Client: The target is a cupin domain-containing protein from Bacillaceae, with this sequence: MENIFNLQELMNKFKGSEHSYNEFFNTSSMSVGIYELKAGEIDTQQPHTEDELYFIISGESQMFVGENHFTVKDGSFVFVEKNVKHQFYDIKKDLTVIVIFSPAEYTLAK

The starting design is an antibody Fv: VH: EVQLQQSGPELEKPGASVKISCMASGYDFTKYNMNWVKQSNGKSLEWIGNIVPANGRTRYNQKFKDKATLTVDKSSSTAYMQLKSLTSEDSAVYYCARWNFTLDTDDDDDYWGQGTSVTVSS VL: DIVMTQSPATLSVTPGDRVSLSCRASQSILFFLHWYQQKSHESPRLLIKYASKSVIPSRFSGSGSGSDFTLSINSVEPEDVGVYYCQNLFLGSITFGSGTKLEIK

The predicted pose of the binder on its target:
């Protein structure tokens, strides 16, 4: 298991991926990946059964989490409790987002 | 001027495959996603999926996941949709569309191709 | 899946009438709704973004949020004949209503 990761190397590794979300780290207690959305795109991902912490590496967008709506920008952290509805919208600049799941993505899915 | 020019009408037999093209001009093909929509009986609209031209990433409506395959050719600024294992239920008009989901009024228009009619004969 | 129900299916009007077209979602979709117009033998045309944002200054306006939405035409003209669709955009779902056909008496 690798203990150190470099963002630019990960971005280069995932260049040309068919997936908007690319996991790079997974243990029994957490998983981490990079999520990318284009400006003007709609976020089509579904709610997850795990808690999520989002870190906006770059971009600008509106987002809702439950009933709360707010702007996210470079450097924003967003916590999403498990099973809470959330969506990026009005994506004005391409989003690059670190997503941390705890526990690992789909651990609690039926 | 943004234009999406689709390939012409198709008449096919059940079980065949068809590939529809959508050639984009007037904008940077890699900056916007390309969506595909089915219109059945001149009324029912269904989103099939979309593709990111820069890297080929696709998302599909689950209903069409095993029916449609979306691809792009960046060098010709052309998006493609292949429909396989055709049945009479696949007879429809198919549109490509470039959508913009921002709230910016200056650039709010969607752009749609003219539609491609697919007829599957019994 | 979020089902979009449009009513009436057909609306017959006289030029100059003020009319309203209804779109109802099977669950709350907040303001994540677009309106389209499709004239005979044409591709759909976007009229309204996010329930109420008019794309082009026009006789069309949108209102509502949650599960009940309205497209209003303040004075119908003969060129408005066509089918009007609502489109849901909520939570990664893209679904269309069945459409309302607008006709002139």
């Amino acid at each position: 298991m690798e203990n150190i990761f470099n963002l630019q190397e990960l971005m280069n590794k995932f260049k040309g991926s068919e997936h908007s979300y690319n996991e790079f780290f997974n243990t029994s207690s957490m998983s981490v990946g990079i999520y990318e959305l284009k400006a003007g795109e709609i976020d089509t991902q579904q709610p997850h059964t795990e808690d999520e912490l989002y870190f906006i590496i770059s971009g600008e967008s509106q987002m809702f989490v439950g009933e709360n709506h707010f702007t996210v920008k470079d450097g924003s952290f967003v916590f999403v409790e498990k099973n809470v509805k959330h969506q990026f919208y009005d994506i004005k600049k391409d989003l690059t987002v670190i997503v941390i799941f705890s526990p690992a993505e789909y651990t609690l899915a039926k | 001027e943004v234009q999406l020019q689709q390939s012409g009408p198709e008449l096919e037999k059940p079980g065949a495959s068809v590939k529809i093209s959508c050639m984009a001009s007037g904008y940077d093909f890699t900056k916007y996603n390309m969506n595909w929509v089915k219109q059945s009986n001149g009324k029912s609209l269904e989103w099939i999926g979309n593709i990111v031209p820069a890297n080929g990433r696709t998302r599909y409506n689950q209903k069409f996941k095993d029916k449609a395959t979306l691809t792009v050719d960046k060098s010709s600024s052309t998006a493609y949709m292949q429909l396989k294992s055709l049945t009479s239920e696949d007879s429809a008009v198919y549109y490509c569309a470039r959508w913009n989901f921002t709230l910016d009024t200056d650039d709010d228009d969607d752009y749609w191709g003219q539609g491609t009619s697919v007829t599957v004969s019994s | 899946d979020i089902v979009m129900t449009q009513s009436p299916a057909t609306l017959s009007v006289t030029p100059g009438d003020r009319v309203s077209l209804s779109c109802r979602a099977s669950q709350s979709i907040l303001f994540f709704l677009h309106w389209y117009q499709q004239k005979s033998h044409e591709s759909p045309r976007l009229l309204i973004k996010y329930a109420s944002k008019s794309v082009i200054p026009s006789r069309f306006s949108g209102s509502g949020s949650g599960s009940d939405f309205t497209l209003s035409i303040n004075s119908v003209e003969p060129e408005d004949v066509g089918v009007y669709y609502c489109q849901n955009l909520f939570l990664g779902s893209i679904t269309f209503g069945s459409g309302t056909k607008l006709e002139i008496k």

How does it sit on the target?

Consultant: Every structure and change in binding here is a computational prediction, not an observation. Numbering runs sequentially along each chain.

Heavy Arg57 and Arg59 in CDR-H2 form salt bridges with target Glu41. In CDR-H3, heavy Phe101 lies against target Gly40, Glu41 and Ile42, while heavy Leu103 meets target Asp90. Light Leu30, Phe31, Phe32 and Phe90 cover a largely aromatic patch around target Phe64, His69 and Tyr89. Light Leu91 and Gly92 add backbone hydrogen bonds.

Client: What does heavy K31D do?

Consultant: The modelled interaction gets stronger, and this mutant becomes the baseline. In CDR-H1, lysine grazes target Lys38 and Ala39, whereas aspartate grazes only Lys38. Exchanging a positive charge for a negative one beside that lysine probably helps. The gain comes even though heavy Asp104 now sits near the like-charged target Asp90, and light Leu91 loses a hydrogen bond to target Gln46.

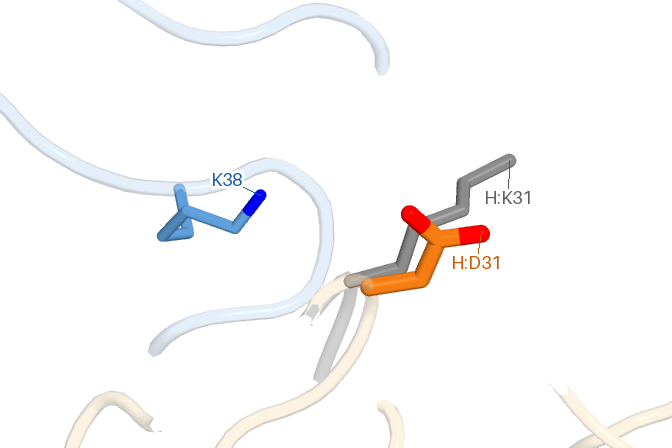
Heavy K31D beside target Lys38, with the old side chain gray, the new one orange and the target blue. The close-ups each come from a single predicted structure, whose polar contacts are dashed; some don't hold up in repeat predictions, and the text doesn't count them.

Client: How about light F32L?

Consultant: It is inferior by the score. In CDR-L1, phenylalanine rests against target Phe64, Gln87 and Tyr89, and leucine loses Gln87. The broad ring seems to fit this patch better, despite a new hydrogen bond from light Tyr50 to the backbone of target Asp90.

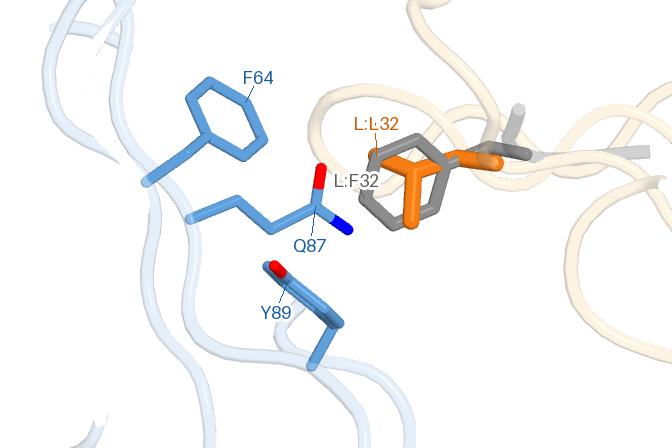
Light F32L with target Phe64, Gln87 and Tyr89.

Client: And heavy F101L/T102S?

Consultant: The modelled interaction weakens. Heavy Leu101 retains target Ile42 but loses the packing against Gly40 and Glu41, along with the backbone hydrogen bond to Gly40. Next door, heavy Thr102 only brushes the target, while serine hydrogen-bonds to target Lys92. The lost contacts may outweigh that bond, but this pair alone cannot show which replacement is responsible.

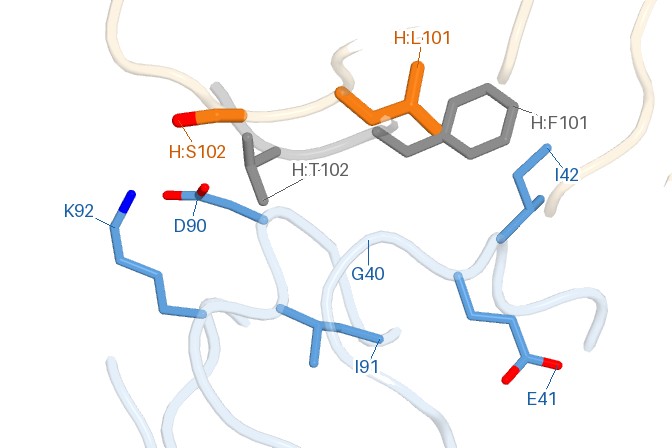
Heavy F101L/T102S with target Gly40, Glu41, Ile42 and Lys92.

Client: What happens with heavy D109E/light F90Y?

Consultant: The score is essentially unchanged, so neither is kept. Neither acid at heavy position 109 in CDR-H3 makes a lasting target contact. In CDR-L3, light Tyr90 preserves the ring's contact with target Phe64 and gives up Lys85.

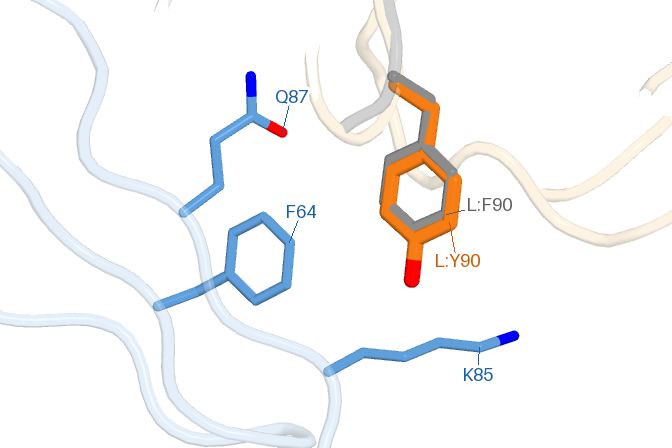
Light F90Y with target Phe64, Lys85 and Gln87.

Client: What about heavy F101L alone?

Consultant: It scores level with the baseline and is not adopted. This time leucine keeps the backbone bond to target Gly40 and lies against Glu41 and Ile42, so an aromatic ring appears dispensable. That points to T102S, alone or in combination, as the earlier pair's problem.

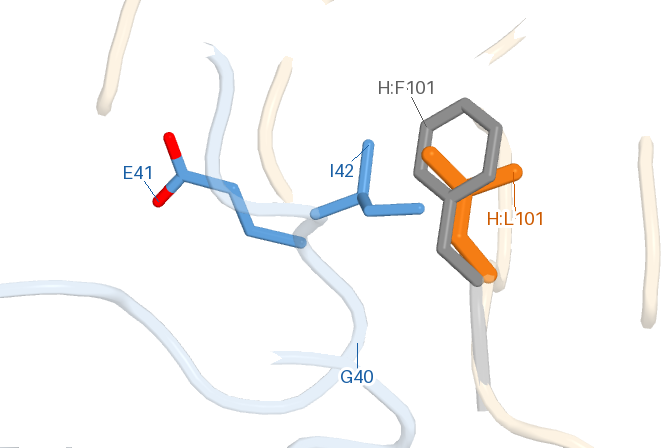
Heavy F101L with target Gly40, Glu41 and Ile42.

Client: How does light L89F fare?

Consultant: Predicted binding stays about the same, and leucine remains. Either side chain at this CDR-L3 position meets target Ile42. With the larger one, heavy Phe101 loses its packing against target Gly40 and Glu41, so the bulk may just rearrange the fit.

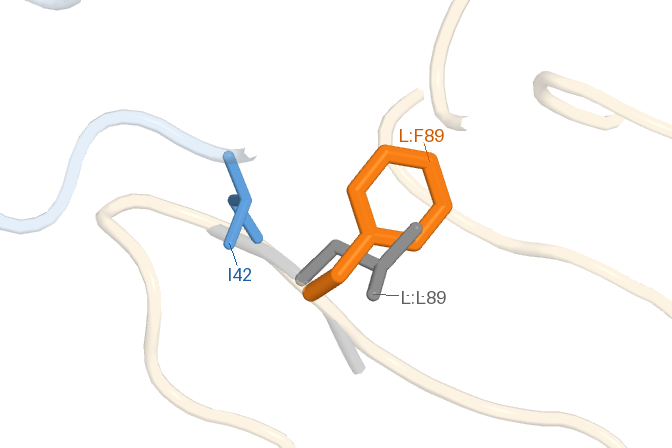
Light L89F beside target Ile42.

Client: What comes of heavy D31K/D109K?

Consultant: By the score, this mutant is inferior. Heavy Lys31 skims target Lys38 as the aspartate does, and heavy position 109 still has no stable contact. Restoring a positive charge near Lys38 plausibly undoes the earlier gain, though D109K may contribute.

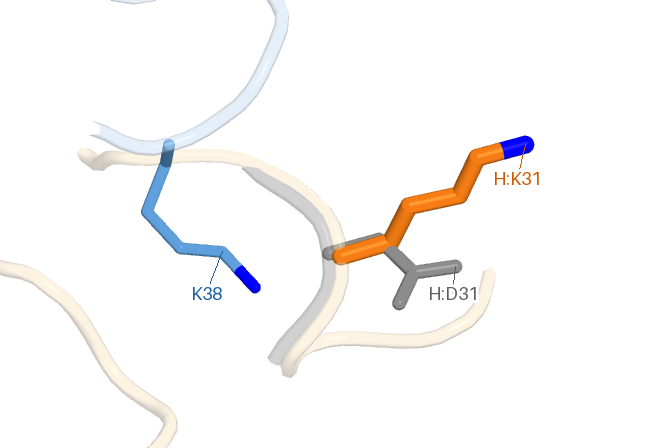
Heavy D31K beside target Lys38.

Client: And heavy N33V/light F90Y?

Consultant: This mutant is superior by the score, and both replacements join K31D in the baseline. In CDR-H1, heavy Asn33 hardly reaches target Lys38 and Glu41, but valine nestles against both, perhaps along their hydrocarbon stems. Light Tyr90 again keeps target Phe64 and drops Lys85, while light Leu91 gains contact with Phe64. Since the earlier pair containing F90Y is neutral, valine is the likelier cause, but it is not tested alone.

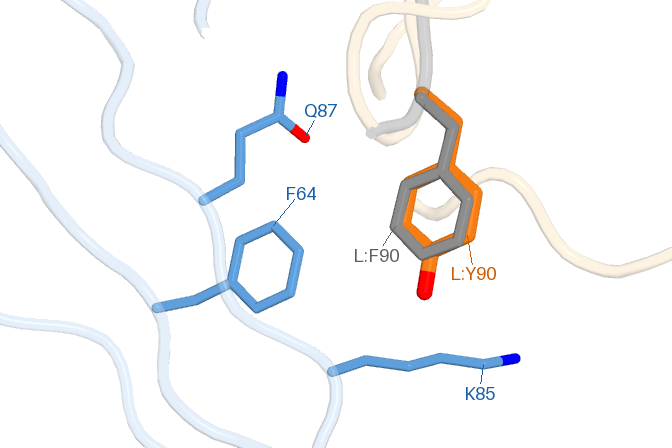
Light F90Y alongside target Phe64, Lys85 and Gln87.

Client: What does heavy N55K/light S93Q give?

Consultant: No appreciable change in the score, so the baseline stands. In CDR-H2, heavy Asn55 lightly touches target Gly16 and Ser17, whereas lysine forms a salt bridge with target Glu36. Light position 93 in CDR-L3 has no persistent contact either way.

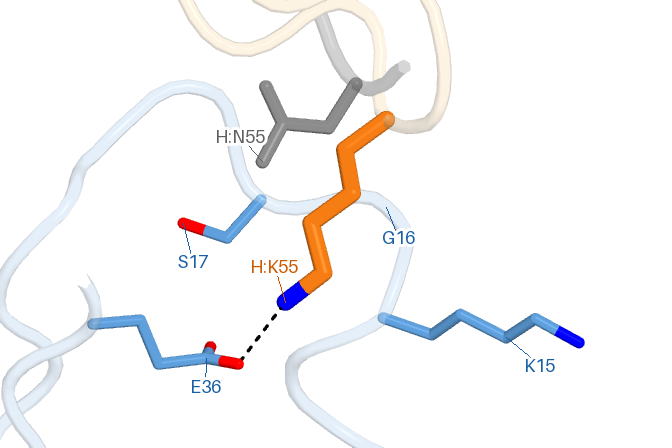
Heavy N55K with target Gly16, Ser17 and Glu36.

Client: How about heavy G56S/L103T?

Consultant: The modelled interaction gets weaker. Heavy position 56 in CDR-H2 just brushes target Glu18 before and after. Heavy Thr103 keeps leucine's packing and backbone bond to target Asp90 and adds hydrogen bonds to Asp90 and Lys92. However, a baseline salt bridge between heavy Asp104 and target Lys92 disappears, as does heavy Phe101's contact with target Glu41. The new bonds may not repay those losses, though neither replacement can be singled out.

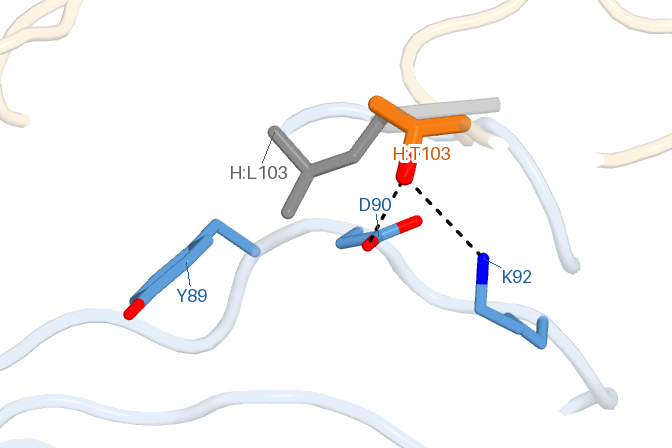
Heavy L103T with target Tyr89, Asp90 and Lys92.

Client: What about heavy T102S alone?

Consultant: It is inferior to the baseline by the score. Threonine makes glancing contact with target Gly40, Asp90, Ile91 and Lys92, and serine reaches only the first two. Such faint contacts explain little. Threonine's branched side chain may help shape CDR-H3, which would also fit the result for F101L/T102S.

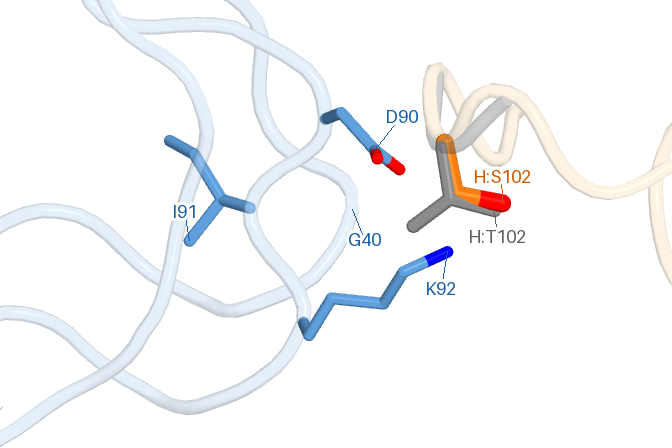
Heavy T102S with target Gly40, Asp90, Ile91 and Lys92.

Client: And light S93Q by itself?

Consultant: The modelled interaction holds steady, and serine stays. Neither residue engages the target consistently, so the longer side chain apparently has nothing to add.

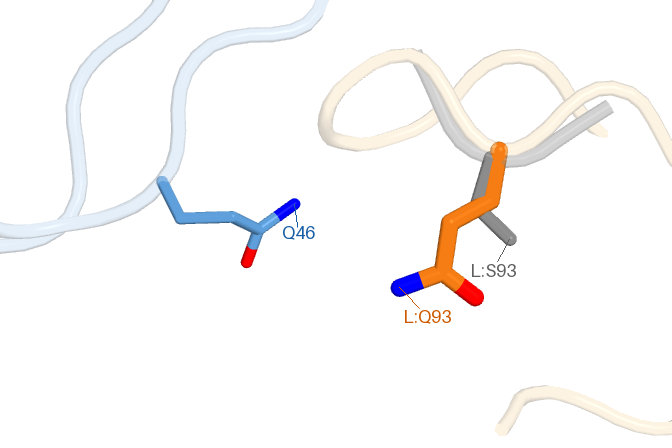
Light S93Q with target Gln46.

Client: What does heavy N55K do on its own?

Consultant: It roughly ties with the baseline on score and is left out. Lysine again trades faint contacts with target Gly16 and Ser17 for the salt bridge to Glu36. The cost of shedding water and restraining a flexible side chain may cancel the attraction.

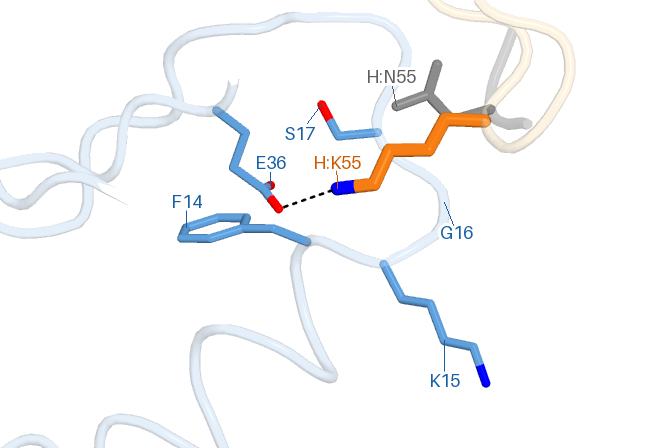
Heavy N55K alongside target Gly16, Ser17 and Glu36.

Client: How does heavy D28T fare?

Consultant: The score hardly moves, and aspartate is retained. This CDR-H1 position makes no sustained target contact with either residue, which probably explains why its charge matters little.

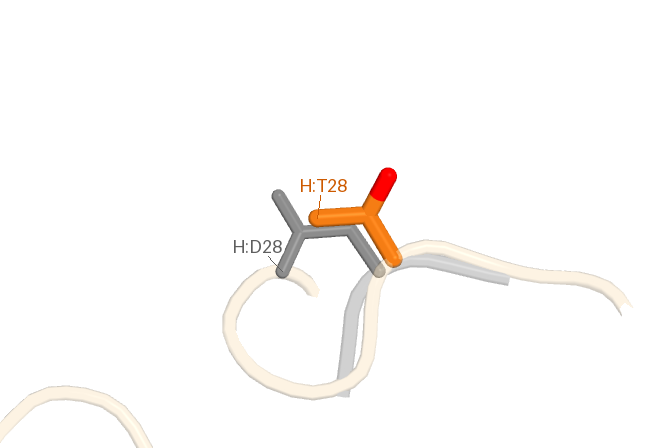
Heavy D28T, with no target residue near enough to draw.

Client: What happens with heavy T102M/light F31I?

Consultant: Predicted binding gets weaker. Methionine turns threonine's glancing contacts into packing against target Ala39, Gly40, Ile91 and Lys92. But light Phe31 lies against target His69 and Tyr89, and isoleucine loses both. The salt bridge from heavy Asp104 to target Lys92 also goes. Losing the ring is a plausible cause, although methionine could share the blame.

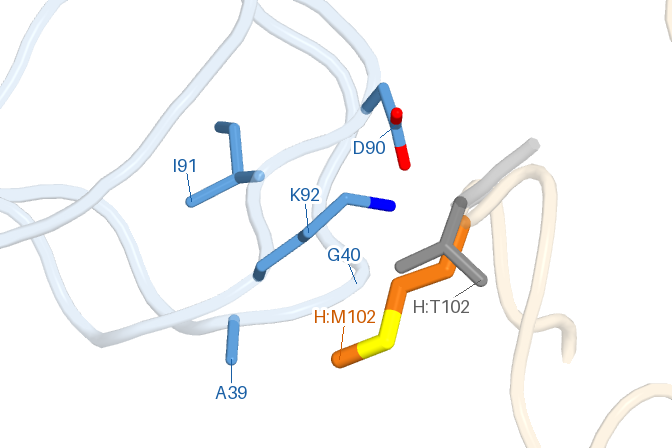
Heavy T102M with target Ala39, Gly40, Ile91 and Lys92.

Client: Which design comes out best overall?

Consultant: The one carrying heavy K31D/N33V and light F90Y. It is far superior to the start by the score, and its interface is predicted with confidence. Its sequence is: VH: EVQLQQSGPELEKPGASVKISCMASGYDFTDYVMNWVKQSNGKSLEWIGNIVPANGRTRYNQKFKDKATLTVDKSSSTAYMQLKSLTSEDSAVYYCARWNFTLDTDDDDDYWGQGTSVTVSS VL: DIVMTQSPATLSVTPGDRVSLSCRASQSILFFLHWYQQKSHESPRLLIKYASKSVIPSRFSGSGSGSDFTLSINSVEPEDVGVYYCQNLYLGSITFGSGTKLEIK

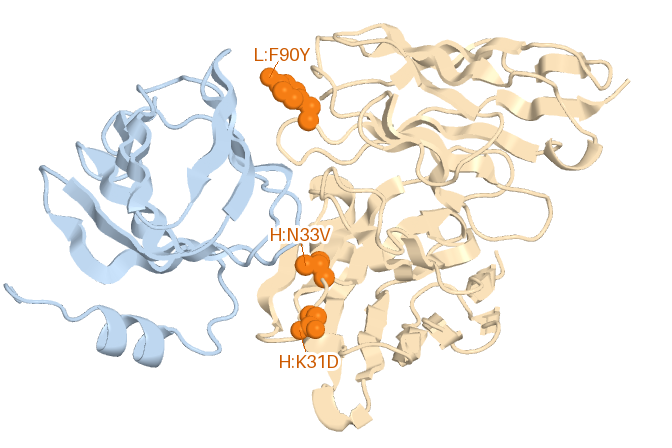
The final complex, with the target pale blue, the binder pale orange and the side chains that differ from the start as orange spheres.

Client: So what does this target want from a binder?

Consultant: Near target Lys38, the predictions favor aspartate over lysine at heavy position 31 and, less certainly, a compact hydrophobic residue at heavy 33. In CDR-H3, heavy 101 accepts phenylalanine or leucine with its backbone bonded to target Gly40, and heavy 102 prefers threonine to serine. The best design also keeps heavy Leu103 against target Asp90, plus salt bridges from heavy Arg57 to target Glu41 and heavy Asp104 to target Lys92, though none of these is tested separately.

On the light chain, the predictions favor aromatic rings over the patch around target Phe64 and Tyr89: phenylalanine at light 32, probably also at light 31, and tyrosine or phenylalanine at light 90. Light Leu91 and Gly92 supply backbone hydrogen bonds alongside.

The predictions argue against shrinking the CDR-L1 rings, trimming heavy Thr102 or returning a positive charge to heavy 31. They also warn against trusting a new salt bridge or hydrogen bond on sight, since added polar contacts here often leave the modelled interaction no stronger.